# Reading a minibinder interface on a glutamine amidotransferase domain

The surface this binder covers is mostly loops, edged by helix and strand, and mixes aromatic rings with polar and charged groups. It belongs to a glutamine amidotransferase domain-containing protein from the TACK group.

Target: MIVVLGPGGQYNHLIARRVSELGYNVILLPLGSSVGDADGVIIGGGPGSTVESVPEIKLPNVPLLGICYGHQLIAKLMGGNVGRAKKPEFGPFEVTVLEKDVLFQGVPEKFVAWMSHRDEVTKIPPDFLRLASSENCLYQAIRHEKRDIFGVQFHPEVSHTQHGMRILKNFLEITRR

Starting binder, a helical protein of 63 residues: RLEEVLEEEKKALTKLEADDMLYMLNLVYNQIKDDLSKEENENFLIRMTYFIVAEFKRQRAAQ

Modelled complex:
Amino acid sequence: MIVVLGPGGQYNHLIARRVSELGYNVILLPLGSSVGDADGVIIGGGPGSTVESVPEIKLPNVPLLGICYGHQLIAKLMGGNVGRAKKPEFGPFEVTVLEKDVLFQGVPEKFVAWMSHRDEVTKIPPDFLRLASSENCLYQAIRHEKRDIFGVQFHPEVSHTQHGMRILKNFLEITRR
Amino acid sequence: RLEEVLEEEKKALTKLEADDMLYMLNLVYNQIKDDLSKEENENFLIRMTYFIVAEFKRQRAAQ
């Protein structure tokens, strides 16, 4: 079972729908909920800003993916920094894959992704690697060196992101034993 | 005015595409709402609406 954690509102239903379309059992819970015996966790987007406040939550010990707000939250909680982007990204922007890793298996070096962010990760945490960037955003994708913890700033769940379903599938396949 | 644009542009979309468009517009709105005037927010969301719909049409034509 995959748990999608949402910080609130209607920001995560599409994530849950995409996970279900890929053949995984999924439930959507509020941010801060216990994830129980989940096989993997996705922290989705939301109206919050980790620049203004950071919720006191404990990250799960299973494979974890943060999308947009979730990407920033993981970075902040693990010792990185988040700040206001100098050039916010809204709409389609080209992402360059710098390191294929499992997350980008079967994804071209360059692809167009849908963006909706005013904040960005400005310093990745210790023991994290940069996987992708865009012209205006240095850290479009990151991962922990050893643990299956990933973050993406773009929105793989929307159809306007090229290869978004492939990226989600790559993460979800990590959650299989 | 945004409401009128949304109603007209939805005519070109499937029910699922329209839901996805509203999801995407809500992502944008929540990132801009505190920085722009009400009129500026509306104009930006209208522009994004046209862009989102145009891409759905392009994806269909490519199939």
């Amino acid at each position: 079972m995959i748990v999608v954690l949402g910080p609130g509102g209607q920001y995560n239903h599409l994530i849950a729908r995409r996970v279900s379309e890929l053949g995984y059992n999924v439930i959507l819970l509020p941010l801060g909920s216990s994830v129980g015996d989940a096989d993997g966790v996705i922290i989705g987007g939301g109206p919050g800003s980790t620049v203004e406040s950071v919720p006191e939550i404990k990250l799960p010990n299973v494979p974890l993916l943060g999308i947009c707000y979730g990407h920033q939250l993981i970075a902040k909680l693990m010792g990185g920094n988040v700040g206001r982007a100098k050039k916010p990204e809204f709409g389609p922007f080209e992402v360059t894959v710098l390191e294929k890793d499992v997350l980008f298996q079967g994804v071209p070096e360059k692809f167009v992704a849908w963006m909706s962010h005013r904040d960005e990760v400005t310093k990745i945490p210790p023991d994290f690697l940069r996987l992708a960037s865009s012209e205006n955003c240095l850290y479009q994708a990151i991962r922990h060196e050893k643990r299956d913890i990933f973050g993406v700033q773009f929105h793989p769940e929307v159809s306007h992101t090229q290869h978004g379903m492939r990226i989600l599938k790559n993460f979800l396949e990590i959650t299989r034993r | 005015r945004l409401e009128e644009v949304l109603e007209e542009e939805k005519k070109a979309l499937t029910k699922l595409e329209a839901d996805d468009m509203l999801y995407m517009l809500n992502l944008v709105y929540n990132q801009i709402k505190d920085d722009l005037s009400k009129e500026e927010n509306e104009n930006f969301l209208i522009r994004m609406t046209y862009f989102i719909v145009a891409e759905f049409k392009r994806q269909r034509a490519a199939q």

All structures and binding outcomes here are computed, not measured. Each variant applies swaps to the working design, the best binder so far, and replaces it only if predicted to be better.

## Variant 1

Q: Binder Y23, on helix 2, packs against target Y11, N12, L14, E157 and V158, hydrogen-bonding to E157 and the Y11 backbone. Binder Q59, on helix 3, bonds to the target's S159 backbone. Is Y23W+Q59S predicted to at least match the working design?

A: No, it falls far short, with no reliable bound structure. Tryptophan is bulkier and lacks tyrosine's hydroxyl, while serine has less reach; either could be responsible.

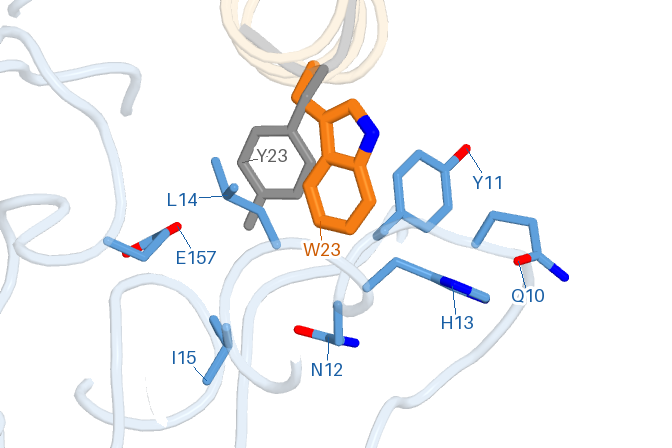
Y23W near target Y11, L14 and E157, with the old side chain gray, the new one orange and target residues blue. These views use one predicted model apiece and draw its polar contacts as dashes; a bond that most other predictions lack is treated as absent in the text.

## Variant 2

Q: On helix 3, binder M48 touches target W114, and binder E55 touches target H160. Does M48K+E55D leave predicted affinity intact?

A: No, it drops. K48 shifts to target F90, bonding to its backbone, and D55 bonds to H160, but binder V28 loses F90. The new polar contacts may not repay the lost hydrophobic packing.

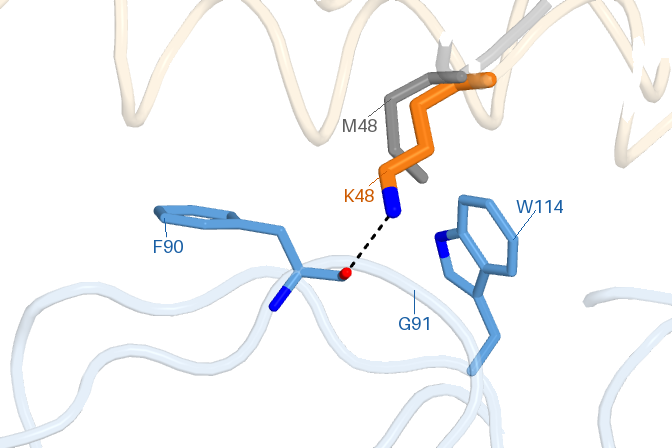
M48K near target F90, G91 and W114.

## Variant 3

Q: Binder V28, on helix 2, packs on target F90 and bonds through its backbone to S116. Binder Q59 holds the target's S159 backbone. Is V28I+Q59Y a predicted improvement or a liability?

A: A liability. I28 adds target W114, but Y59 finds no lasting partner. Binder N26 also loses target Y11, and binder D35 its salt bridge to R84. These losses plausibly outweigh the added packing.

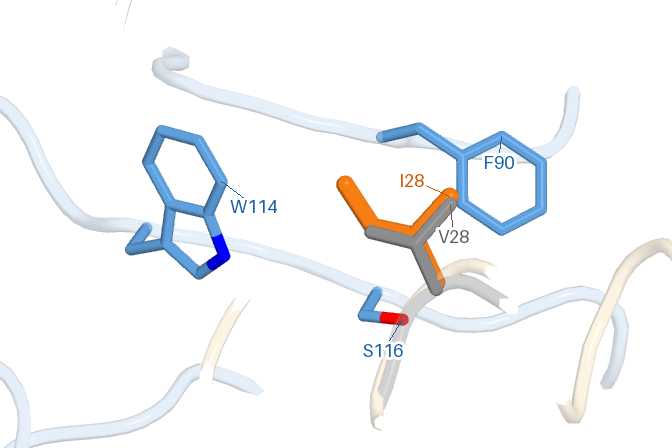
V28I near target F90, W114 and S116.

## Variant 4

Q: Binder N41, on helix 3, has no persistent target contact. Is N41T expected to do at least as well as the working design?

A: Yes, it roughly matches it. Threonine also stays off the target, and the swap is not kept.

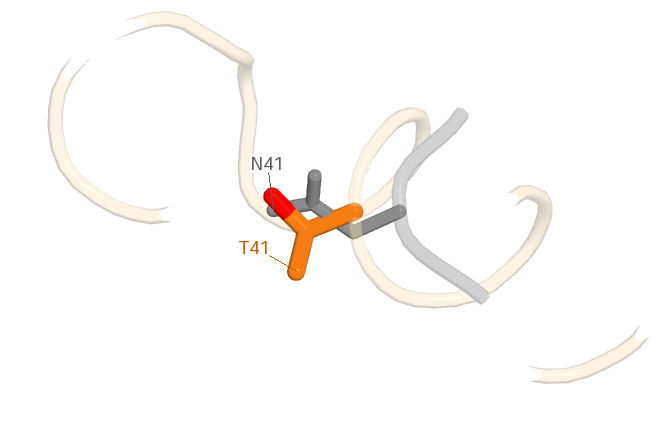
N41T, with no target residue close enough to draw.

## Variant 5

Q: Binder D20, on helix 2, touches target L14 and forms salt bridges with R17 and R18. Does D20E preserve predicted affinity?

A: It actually increases it, and joins the working design. E20 gives up target R17, keeps L14 and R18, packs on V158 and S159, and bonds to the S159 side chain and backbone. The extra methylene probably lets the acid bridge to this loop.

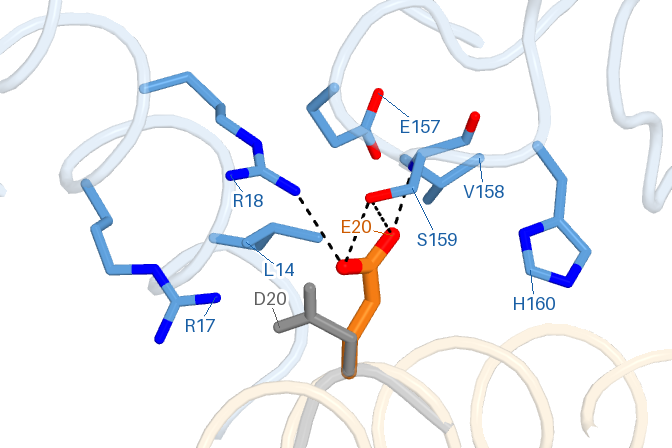
D20E near target L14, R17, R18, V158 and S159.

## Variant 6

Q: Binder M24, on helix 2, packs against target W114, V158 and H160; binder E55 also touches H160. Is M24D+E55T predicted to help or hurt?

A: It hurts badly, leaving no dependable binding pose. Burying aspartate's charge among rings and valine is a likely cost, though E55T may contribute.

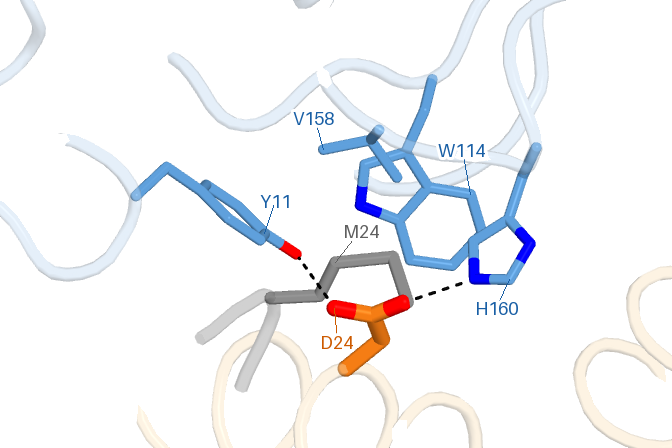
M24D near target W114, V158 and H160.

## Variant 7

Q: Binder D19, on helix 2, bonds to target H13 and pairs with R17. Binder Y23 has its earlier contacts plus H13. Is D19G+Y23Q expected to equal the working design or better?

A: No, it falls far below, and its placement is uncertain. Glycine removes a charge and tends to weaken helices, while glutamine lacks a broad ring for packing. Their effects cannot be separated.

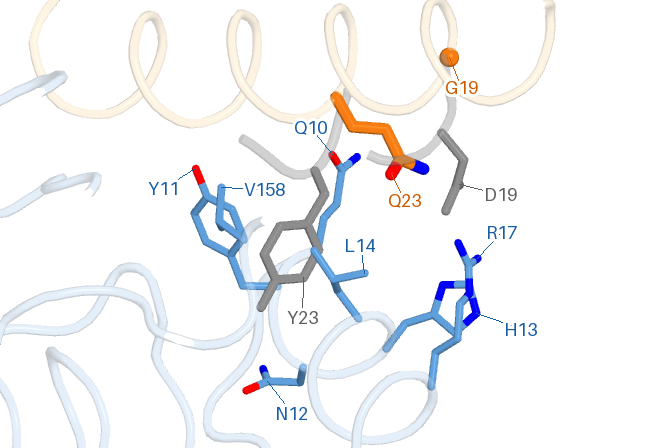
D19G+Y23Q near target Y11, H13, L14 and R17.

## Variant 8

Q: Binder L27, on helix 2, packs on target H155, and binder I52, on helix 3, on W114. Their backbones bond to target S116 and H160, respectively. Does predicted affinity survive L27Y+I52H?

A: No, it declines. Y27 reaches the target's Y11 and G45 backbones, and binder H52 and Q59 bond to H160. Both original backbone bonds vanish, however, suggesting that the rings disturb how the helices sit.

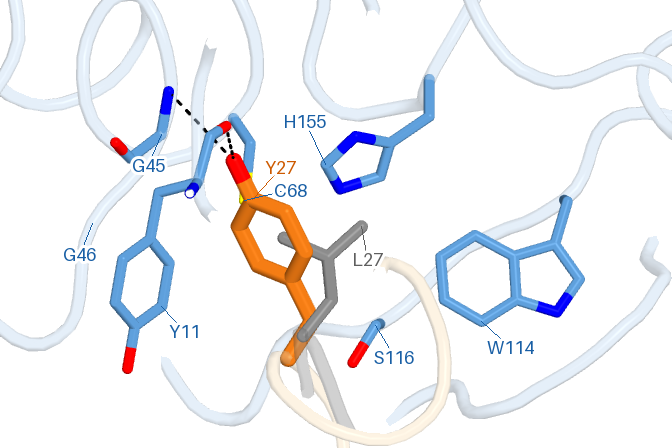
L27Y near target Y11, G45, S116 and H155.

## Variant 9

Q: Binder Q31, on helix 2, packs on target F90, S116 and H117 and bonds to the R118 backbone. Is Q31E a predicted gain or loss?

A: Neither; it is about neutral and is not kept. Similarly shaped glutamate retains those contacts and adds packing on target R118, with no evident reward for its charge.

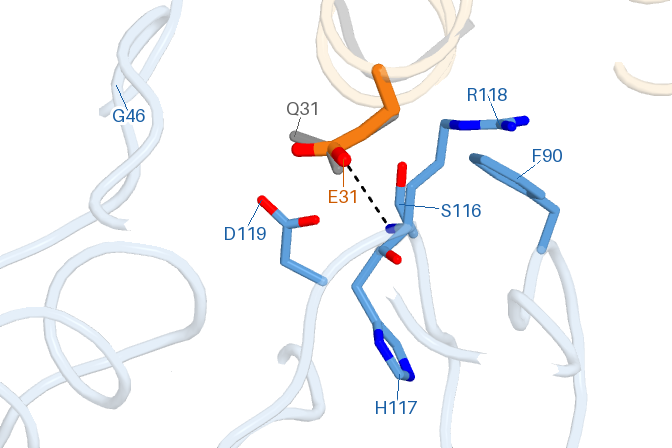
Q31E near target F90, S116, H117 and R118.

## Variant 10

Q: Binder V28 contacts target F90 and S116, while binder N41 sits off the interface. Is V28I+N41T predicted to meet the working design's standard?

A: Yes, it surpasses it, and both swaps carry forward. Unchanged contacts leave the gain unexplained. N41T alone was neutral earlier, which hints at isoleucine's extra bulk, but V28I is never tested alone.

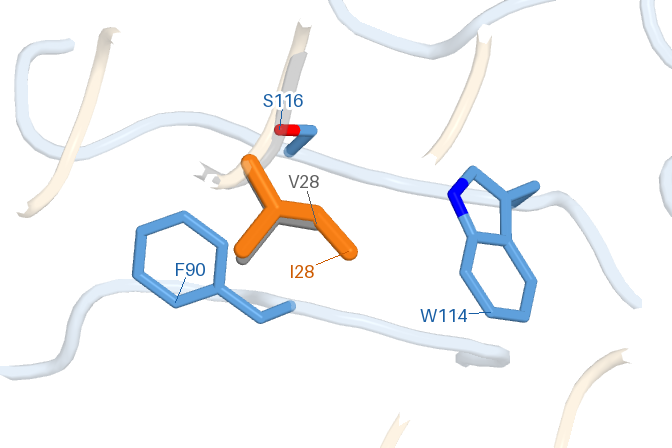
V28I near target F90, W114 and S116.

## Variant 11

Q: Binder I28 packs on target F90, with its backbone bonded to S116. Does I28L leave predicted affinity intact?

A: Yes, essentially. Leucine keeps both contacts and also packs on target S116, so either isomer seems to fit. The working design retains isoleucine.

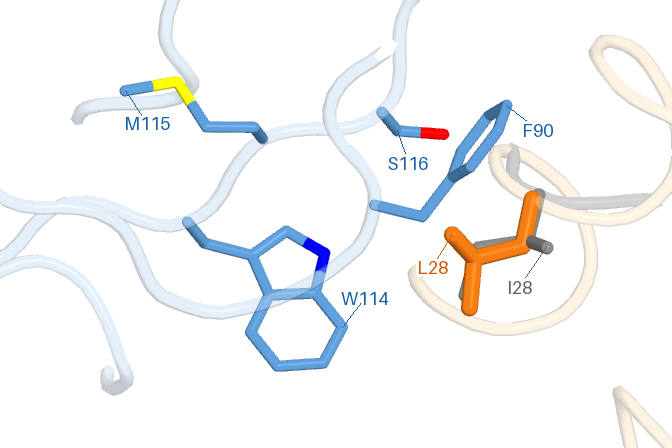
I28L near target F90, W114 and S116.

## Variant 12

Q: Binder I52 packs on target W114 and makes a backbone bond to H160. Is I52L expected to improve binding or hinder it?

A: It hinders it. Leucine touches both target residues but loses the backbone bond. Isoleucine's branching may position the helix better beside H160.

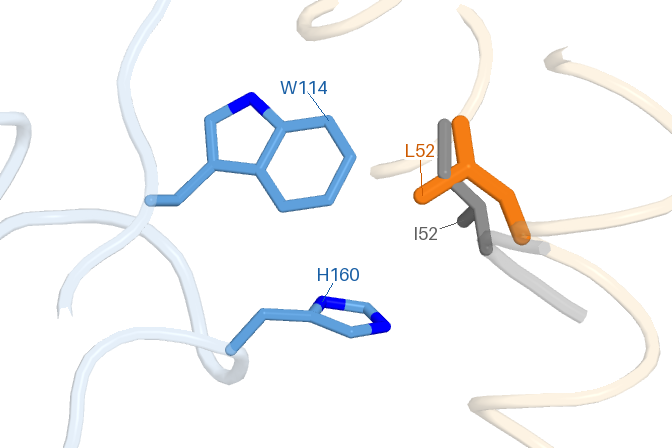
I52L near target W114 and H160.

## Variant 13

Q: Binder F51, on helix 3, packs against target P92 and W114. Is F51S predicted to be at least as good as the working design?

A: Yes, it is better, and is adopted. Serine makes no lasting target contact, but neighboring I52 gains packing on target H160. Removing the ring may let helix 3 settle more comfortably.

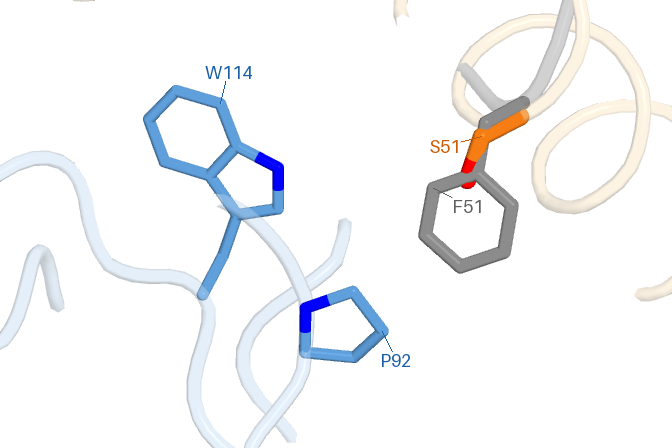
F51S near target P92 and W114.

## Variant 14

Q: Binder E7, on helix 1, makes no regular contact with the target. Does E7K maintain predicted affinity?

A: Yes, it is about unchanged. Lysine also stays clear of the target, which probably explains why reversing the charge matters little. The swap is not kept.

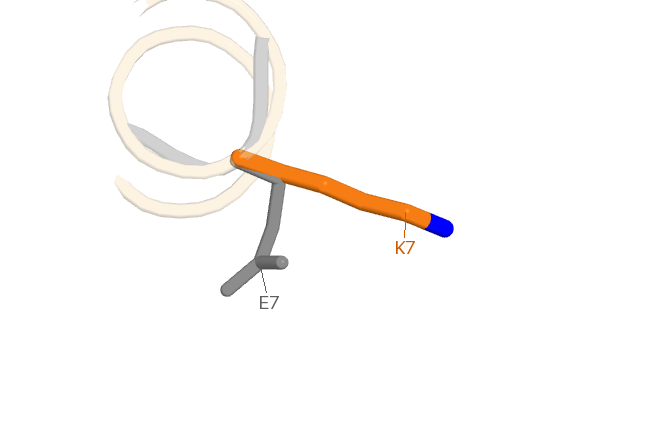
E7K, with no target residue close enough to draw.

## Variant 15

Q: Binder Q31 packs on target F90 and H117 and bonds to the R118 backbone. Binder F44, on helix 3, also meets F90. Is Q31M+F44I a predicted asset or liability?

A: A liability. Methionine still packs but loses the hydrogen bond, and I44 leaves the target. The binder's I28 bond to target S116 and its D35 bridge to R84 also disappear. Either swap could loosen this region.

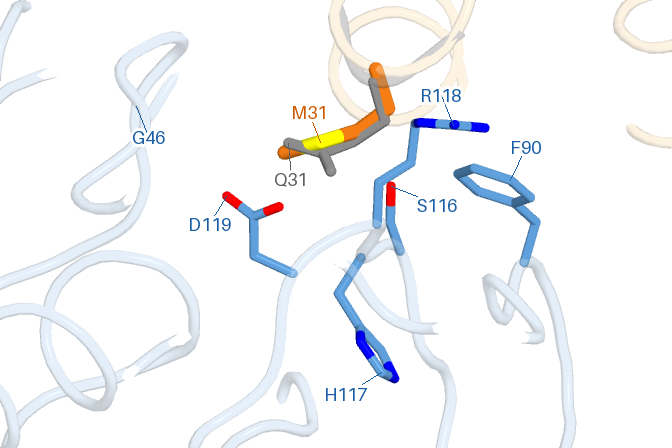
Q31M near target F90, H117 and R118.

## Variant 16

Q: Binder N26, on helix 2, touches target Y11. Binder I52 packs on target H160 and bonds to it through the backbone. Is N26Q+I52S expected to keep up with the working design?

A: No, it falls short. Q26 retains target Y11, while S52 trades packing and the backbone bond for a side-chain bond to H160. That trade is the likelier cause, since the other replacements at 52 also lose the backbone bond and fare worse.

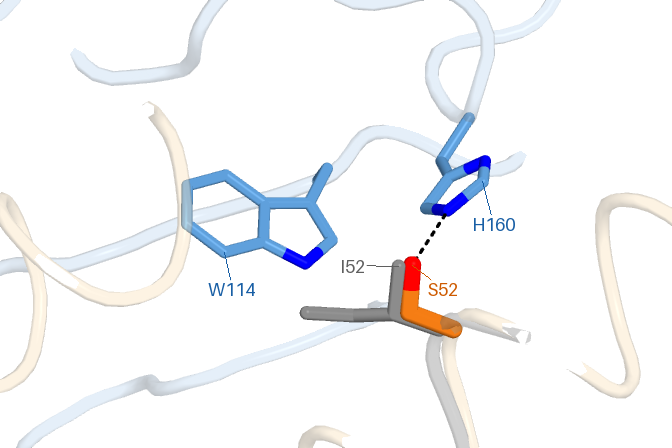
I52S near target W114 and H160.

## Variant 17

Q: Binder L27 packs on target H155, and binder I28 on F90 and W114; both backbones bond to S116. Does predicted affinity hold with L27T+I28L?

A: No, it drops. T27 adds a bond to target S116 but loses H155, while L28 keeps the old contacts. Binder N30 also loses a bond to target Y11, and binder I52 its H160 packing. Because I28L was neutral earlier, the shorter, polar threonine is the likelier cause.

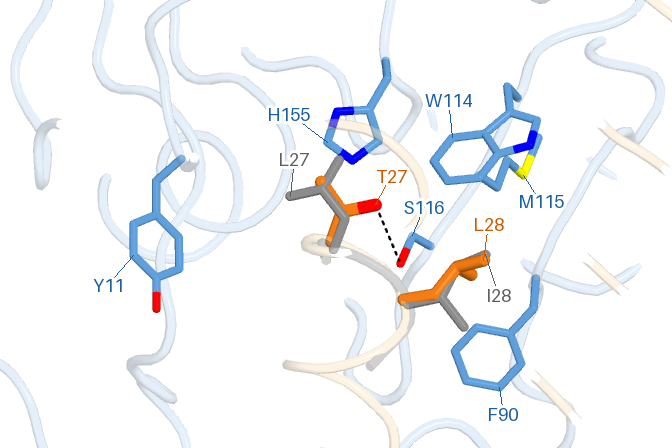
L27T+I28L near target F90, W114, S116 and H155.

## Variant 18

Q: Binder Y23 lies between target residues 11–14 and 157–158, bonding to E157 and the Y11 backbone. Is Y23S predicted to strengthen or weaken binding?

A: It weakens it greatly. Serine only grazes target H13, and binder L27 loses target S116 and H155. Binder Q31 and M48 gain contacts, evidently without compensating. A hydroxyl seems insufficient without the ring that fills this space and carries it to its partners.

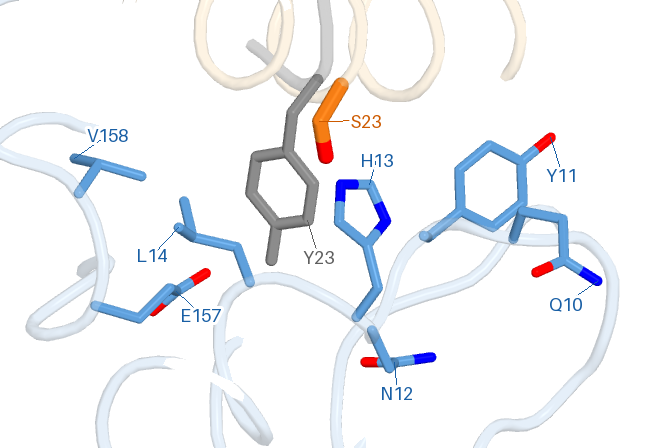
Y23S near target Y11, H13, L14, E157 and V158.

## Variant 19

Q: Binder F44 packs against target F90. Is F44L predicted to match or beat the working design?

A: No, it falls short. Leucine, like isoleucine earlier, loses the contact, suggesting that reaching target F90 takes the longer aromatic side chain.

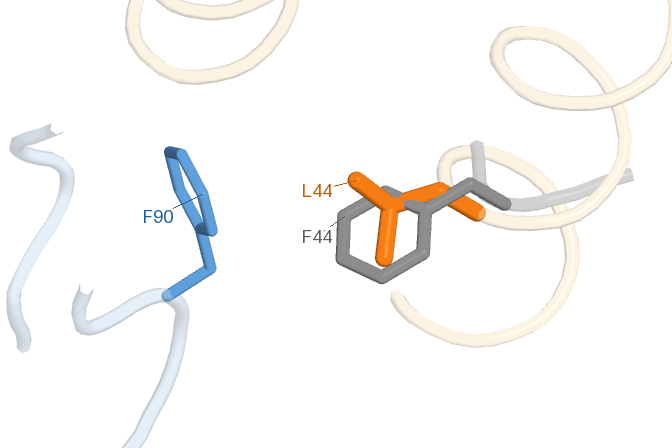
F44L near target F90.

## What this target wants

The best design carries D20E+V28I+N41T+F51S. It is predicted to bind far better than the starting binder, with a confidently modelled interface.

Final binder: RLEEVLEEEKKALTKLEADEMLYMLNLIYNQIKDDLSKEETENFLIRMTYSIVAEFKRQRAAQ

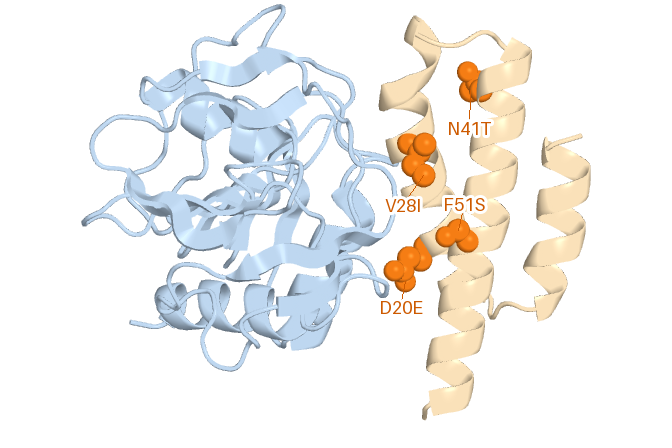
The final complex, with the target pale blue, the binder pale orange and changed side chains as orange spheres.

The predictions favor an interface led by binder helix 2. Tyrosine at 23 appears central, packing between two target segments and hydrogen-bonding to both. At 20, glutamate is preferred to aspartate, linking target R18 with S159. Position 31 accepts glutamine or glutamate, each bonding to the target's R118 backbone.

Hydrophobic residues suit the target's rings: leucine at binder 27 against H155, isoleucine or leucine at 28 against F90, and, on helix 3, phenylalanine at 44 against F90 and isoleucine at 52 against H160. Support for keeping binder D19, M24, E55 and Q59 comes only from paired swaps.

The predictions argue against replacing binder Y23, keeping bulky phenylalanine at 51 rather than serine, or trading hydrophobic packing for polar contacts. Changes that sacrifice the binder's backbone bonds to target S116 or H160 also fare poorly, even when new contacts appear.